The target is an aldolase from Alphaproteobacteria.

Target sequence: MSFDDRKKASEKKFEMDQQSMFKIEARASKLIGAWAAEKMGLEGDAIAEYAKEVVVANLDEPGYDDVKRKLMGDFSEYEVSVSEHEIDHMIIKFVEMATEQVLQDTKG

Starting minibinder: QNARRRYLRSRLEILLRIARKEGSPELAAEATDAWRQFVRASEDDGEEAEEEAGELLRDFADFIFAFLRAADQ

Backbone model:
């Protein structure tokens, strides 16, 4: 296998990952939102509705800054005792989970 | 504003490609129509385009959520 063949295969893999990255971000935001909804005591359909709001927040801006701001504001409103540091930690954790889940789906 | 609009456009375009690949034909057609509306609005007025982009993303939230649930199965 030549050096050029290896480079082309790597570039094709990166191009396919655009859709995977979108799915990872959406899934991570869904997981984050469900966790946050449970911390706020939401139940039933309200959990799914809140997670949807978090997915939408993630779509509006690159990264997770909008998601983090939403969680901090909502946790303050609901008097949830979760620190900014814990939110940062949980975002990282759910992104890792979402990445594993999405990549398992693409291995086929 | 222009950077946000370009970002939102790219997000909607990626969503459309996923809908065409993995969604139903009816859902793909709906996503295509919404994307066309967004593109036309963005050519007319930047501020209106950003407001419509937010509304379109909210309209697609149900699709995104359903797609994620389907991918779990």
């Amino acid at each position: 296998m030549s050096f050029d063949d290896r480079k082309k295969a790597s570039e094709k893999k990166f191009e396919m990952d655009q859709q995977s990255m979108f799915k990872i971000e959406a899934r991570a935001s869904k997981l984050i939102g469900a966790w946050a909804a449970e911390k706020m005591g939401l139940e039933g359909d309200a959990i799914a509705e809140y997670a949807k709001e978090v997915v939408v927040a993630n779509l509006d801006e690159p990264g997770y800054d909008d998601v983090k701001r939403k969680l901090m504001g909502d946790f303050s409103e609901y008097e949830v005792s979760v620190s900014e540091h814990e939110i940062d930690h949980m975002i990282i954790k759910f992104v890792e989970m979402a990445t594993e889940q999405v990549l398992q789906d693409t291995k086929g | 504003q222009n950077a946000r609009r370009r970002y939102l456009r790219s997000r909607l375009e990626i969503l459309l490609r996923i809908a065409r690949k993995e969604g139903s034909p009816e859902l793909a057609a709906e996503a295509t129509d919404a994307w066309r509306q967004f593109v036309r609005a963005s050519e007319d007025d930047g501020e209106e385009a950003e407001e419509e982009a937010g509304e379109l993303l909210r309209d697609f939230a149900d699709f995104i959520f359903a797609f994620l649930r389907a991918a779990d199965q």

All structures and binding outcomes here are computed predictions, with no experiment behind them.

## Step 1: E22S + D72N

Q: Binder E22 forms a salt bridge with target K23, and binder D72 with target R27 and K30. What if both become neutral?

A: The design ranks far worse, and the model cannot place it reliably. These acids probably help anchor the binder to the target's basic residues. The starting design remains the template, the best so far, on which each step builds.

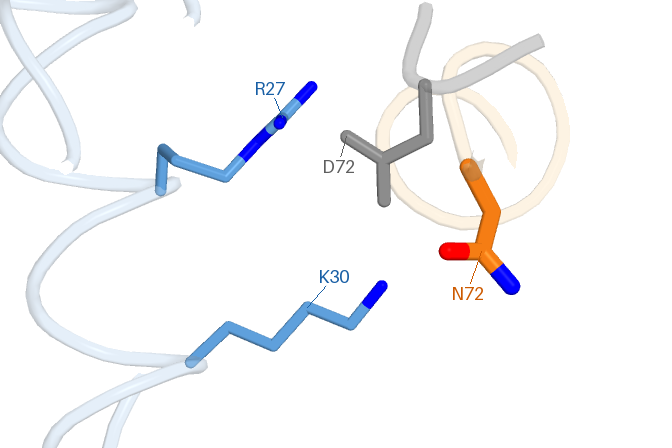
D72N near target R27 and K30, with the old side chain gray, the new one orange and target residues blue. Throughout, dashed lines are the polar contacts of just the one model drawn; the text follows the consensus of the predictions, so the two can differ.

## Step 2: F67D + D72Q

Q: What if F67, which rests against target K23, becomes an acid while D72 gives up its charge?

A: Predicted binding is much weaker, with no dependable placement. The new acid apparently cannot replace the ring's packing and D72's salt bridges.

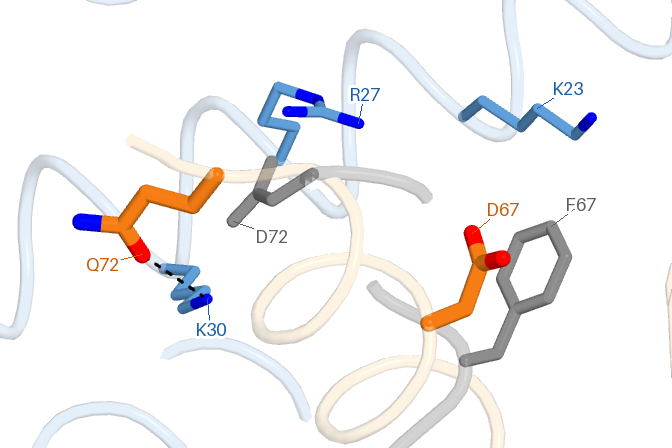
F67D + D72Q with target K23, R27 and K30.

## Step 3: R11M + E22Q

Q: Binder R11 touches target F22 and pairs with target E25, while binder E22 pairs with target K23. How do uncharged replacements fare?

A: By the model, binding is far less likely. No clear complex emerges to show which mutation matters more.

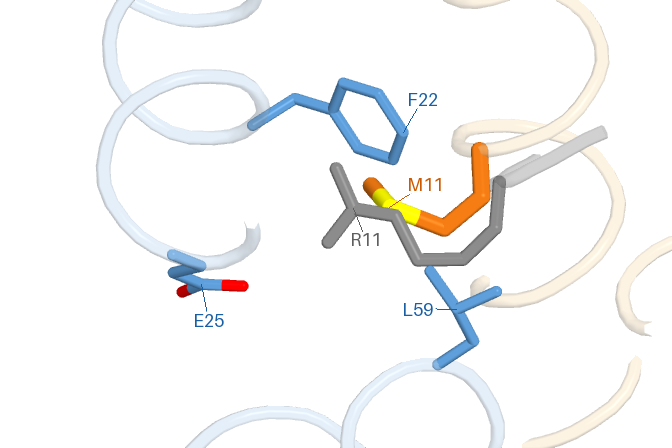
R11M with target F22, E25 and L59.

## Step 4: R11Y + R69N

Q: What if a ring replaces R11 beside target F22, and binder R69 loses its positive charge near target K30?

A: The predicted effect is strongly negative, and the binder's position is uncertain. Any relief of charge repulsion seems insufficient to carry this pair.

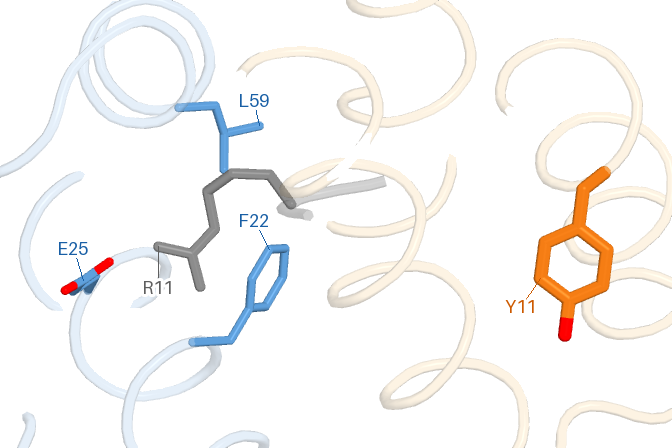
R11Y, overlaid on the earlier design's pose, with target F22, E25 and L59.

## Step 5: R11V + L57N

Q: Here R11 shrinks beside target F22 and E25, and L57, which contacts target L59, turns polar. What follows?

A: This pair ranks far worse. Without a trustworthy structure, the cause stays open.

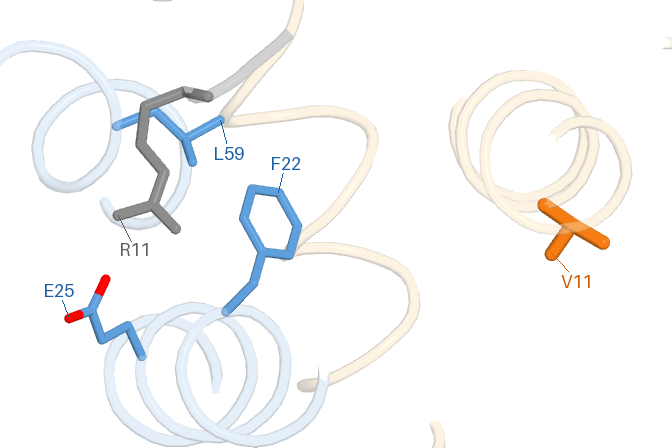
R11V, superimposed on the earlier design's pose, with target F22, E25 and L59.

## Step 6: R4Y + A71V

Q: Binder R4 forms a salt bridge with target E61, and A71 grazes target R27 and D105. What do tyrosine and valine do here?

A: The variant is predicted to bind more weakly and has no well-defined placement. Losing a positive charge beside an acidic target loop is a plausible cause.

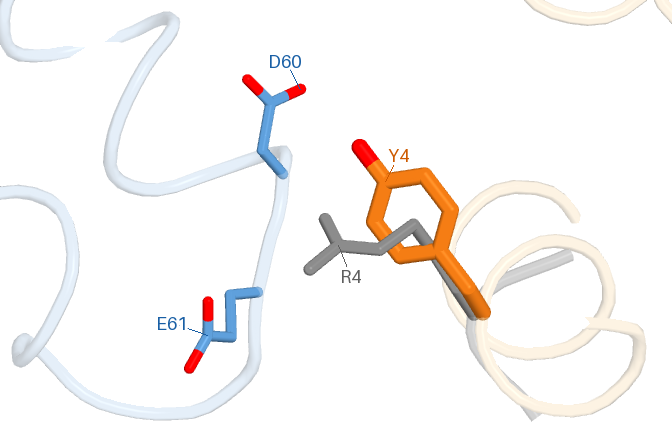
R4Y with target D60 and E61.

## Step 7: E22R + F65L

Q: What if E22 reverses its charge opposite target K23, and leucine replaces F65 against target K30, A48, A51 and K52?

A: The change is computed to be highly unfavorable, leaving the complex unresolved. Arginine may repel K23, though the two mutations are not separated.

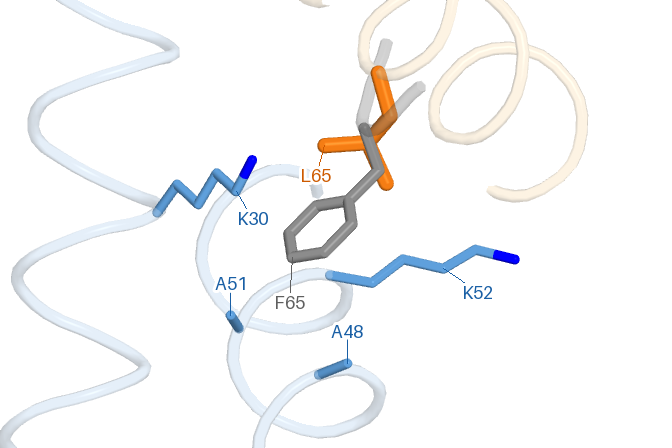
F65L with target K30, A48, A51 and K52.

## Step 8: R11Q + L15F

Q: Binder R11 and L15 both lie against target F22, and R11 also pairs with target E25. What if one turns neutral and the other aromatic?

A: The design is predicted to bind much more tightly and becomes the template. Both new residues touch F22. Elsewhere, binder Y7 reaches target L59, and binder R4 pairs with target D66, although it also nears target R69. Ring-on-ring packing between F15 and F22 may explain the gain, but Q11 could contribute too. The E25 salt bridge appears dispensable here.

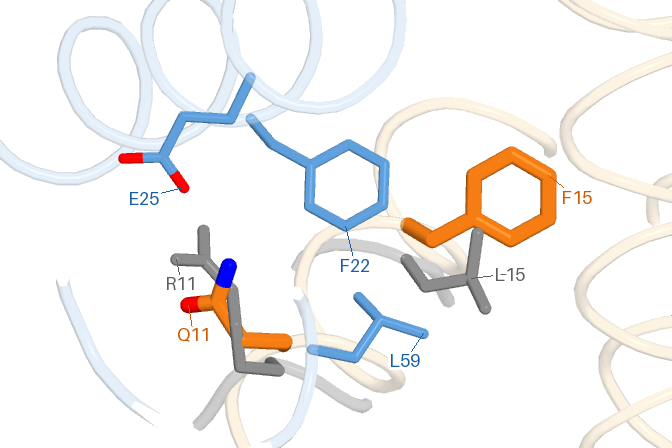
R11Q + L15F with target F22, E25 and L59.

## Step 9: R17G + A53I

Q: Binder R17 only brushes target Q19, and A53 makes no lasting contact. What comes of changing them?

A: The design ranks better, so both mutations join the template. G17 remains marginal and I53 stays off the target, while binder Q11 and I64 lose their packing against target F22 and V55, respectively. The contacts do not explain the gain.

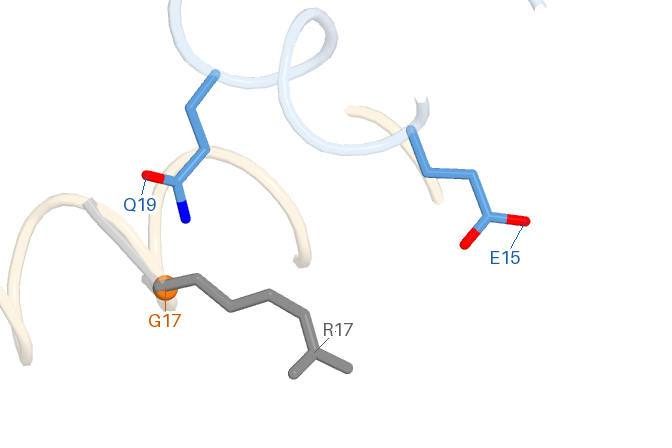
R17G with target E15 and Q19.

## Step 10: Y7E + F65W

Q: Y7 lies along target D60, E61 and P62, and F65 now meets target K30, A51, K52 and V55. How do an acid and a larger ring compare?

A: Binding is less likely, by the model. E7 keeps only P62, W65 trades V55 for target A48, and binder L57 and A61 lose contacts, although I64 regains V55. Glutamate probably fits poorly beside two target acids.

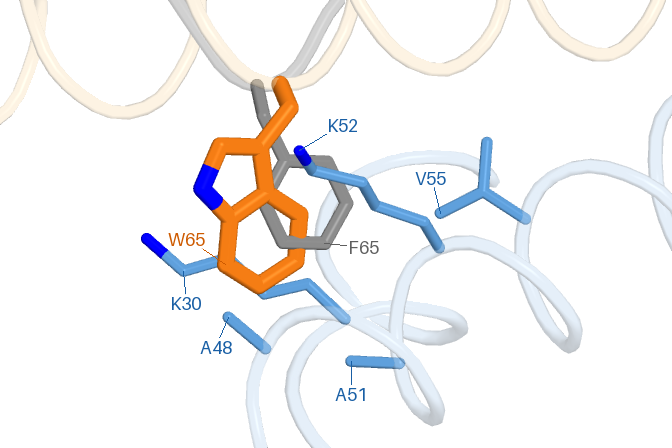
F65W with target K30, A48, A51, K52 and V55.

## Step 11: F15H + F65T + F67D

Q: These phenylalanines cover target F22, the patch around K30 and K52, and K23, respectively. What if all three turn polar?

A: The result ranks far worse. H15 still touches F22, but T65 retains only K30, adding a backbone hydrogen bond to it, and D67 has no stable partner. Lost hydrophobic packing is the likely cost.

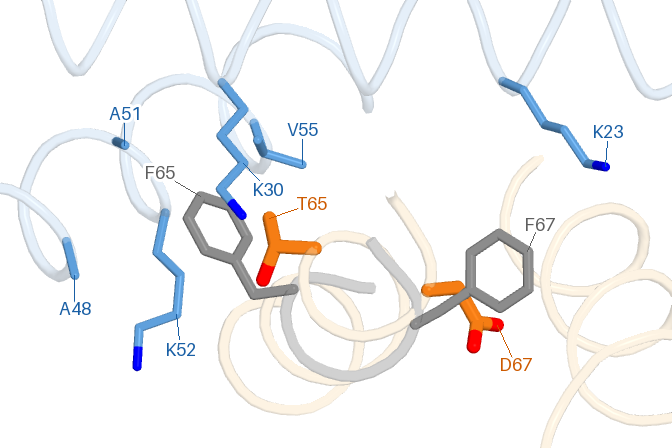
F65T + F67D with target K23, K30, A48, A51, K52 and V55.

## Step 12: F15W + L68S

Q: What if F15 grows beside target F22 while L68, nestled against target A26, R27 and K30, shrinks to serine?

A: Predicted binding weakens sharply. W15 keeps F22, but S68 offers only a backbone hydrogen bond to K30, and binder F67 slips off target K23. Serine is probably too small and polar to fill leucine's place.

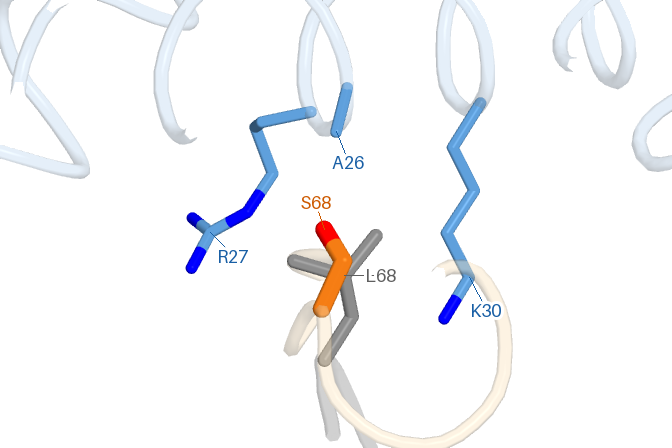
L68S with target A26, R27 and K30.

## Step 13: Y7M + I18F + L57M

Q: Y7 covers target D60 through P62, I18 meets target Q19, F22 and K23, and L57 now touches target V56. How do these hydrophobic swaps fare?

A: The predicted effect is negative. F18 keeps the same partners and M57 adds target L59, but M7 holds only P62. As in step 10, reduced coverage of that stretch may be responsible.

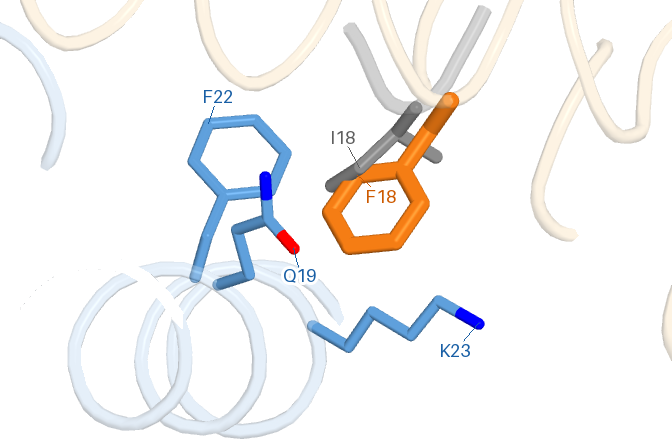
I18F with target Q19, F22 and K23.

## Step 14: E22M + L68V

Q: What if E22 becomes nonpolar opposite target K23, and L68 shortens beside target A26, R27 and K30?

A: This pair is computed to be very unfavorable. M22 hardly reaches K23, and binder F67 loses it. V68, like serine before it, has just a backbone hydrogen bond to K30. Both the salt bridge and leucine's reach probably matter.

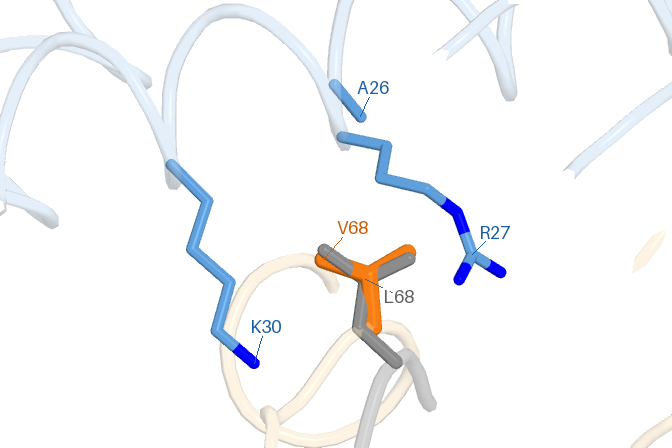
L68V with target A26, R27 and K30.

## Step 15: E22Q + A61Q + D62K

Q: Binder E22 and D62 pair with target K23 and K52, and A61 sits against K52. What if one acid is neutralized, the other reversed and the alanine enlarged?

A: The model finds binding far less likely. Q22 hydrogen-bonds to K23 and Q61 to K52's backbone, but K62 finds no steady partner. The new hydrogen bonds apparently cannot make up for the salt bridges.

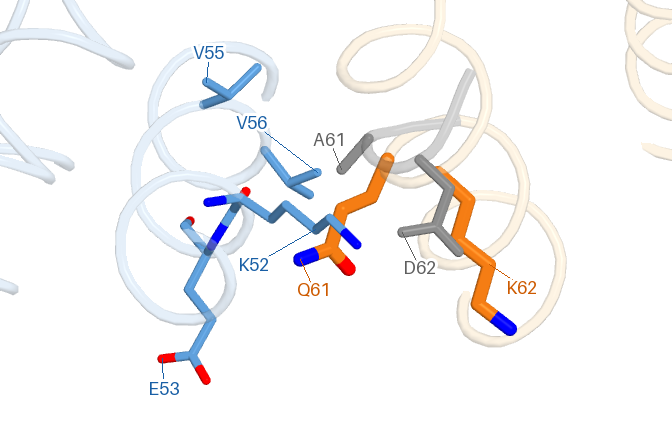
A61Q + D62K with target K52, E53, V55 and V56.

## Step 16: L57Q + F65L + A71V

Q: L57 touches target V56, F65 spans target K30, A51, K52 and V55, and A71 skims target R27. What happens when all three change?

A: The design ranks better and becomes the template. Q57 still rests on V56 and adds hydrogen bonds to its backbone and to target D60. L65 keeps K30 and K52, and V71 stays peripheral. Binder R58 gains a salt bridge with target E53, and Q11 and I64 recover their packing, though L68 loses K30.

The new polar contacts may drive the gain, but no mutation is isolated. A71V and F65L also appear in the unfavorable steps 6 and 7, so context seems to matter.

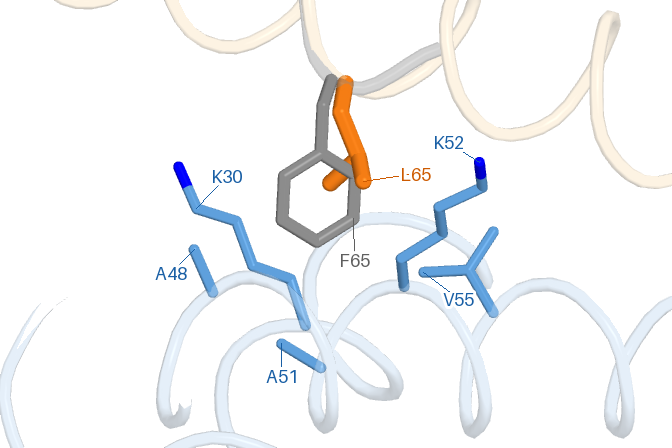
F65L with target K30, A48, A51, K52 and V55.

## What this target wants

The best design comes from step 16. It carries R11Q + L15F + R17G + A53I + L57Q + F65L + A71V and ranks far better than the start, with a confidently modelled interface.

Final sequence: QNARRRYLRSQLEIFLGIARKEGSPELAAEATDAWRQFVRASEDDGEEAEEEIGELQRDFADFILAFLRAVDQ

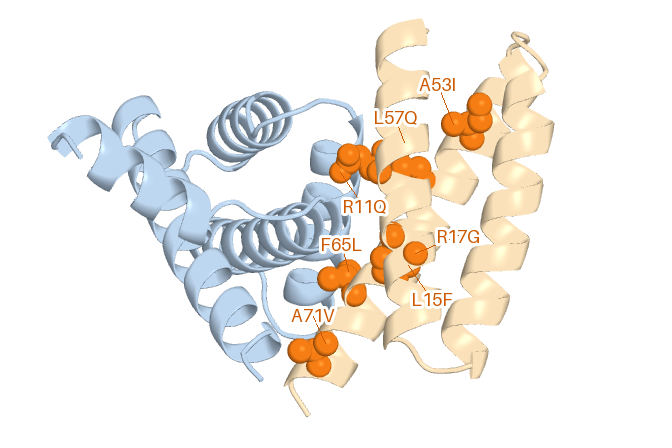
The final complex, with the target pale blue, the binder pale orange and side chains changed from the start as orange spheres.

The predictions favor hydrophobic packing from two binder helices. On the first, I14, F15 and I18 gather around target F22, joined by neutral Q11, while aromatic Y7 covers target L59 through P62. On the third, I64 meets target F22, V55 and L59, F67 rests on target K23, and L68 reaches target A26 and R27. Position 65 accepts leucine or phenylalanine.

They also favor complementary polar partners. Binder acids E22, D62 and D72 face target K23, K52 and R27, and binder R4 and R58 face target D60 and E53. Glutamine at 57 supplies both packing and hydrogen bonds.

The changes to avoid are neutralizing or reversing those binder acids, shortening L68, removing the ring of Y7 and putting an acid at 67. Each was tried only alongside other mutations, so these are patterns in the predictions rather than isolated effects.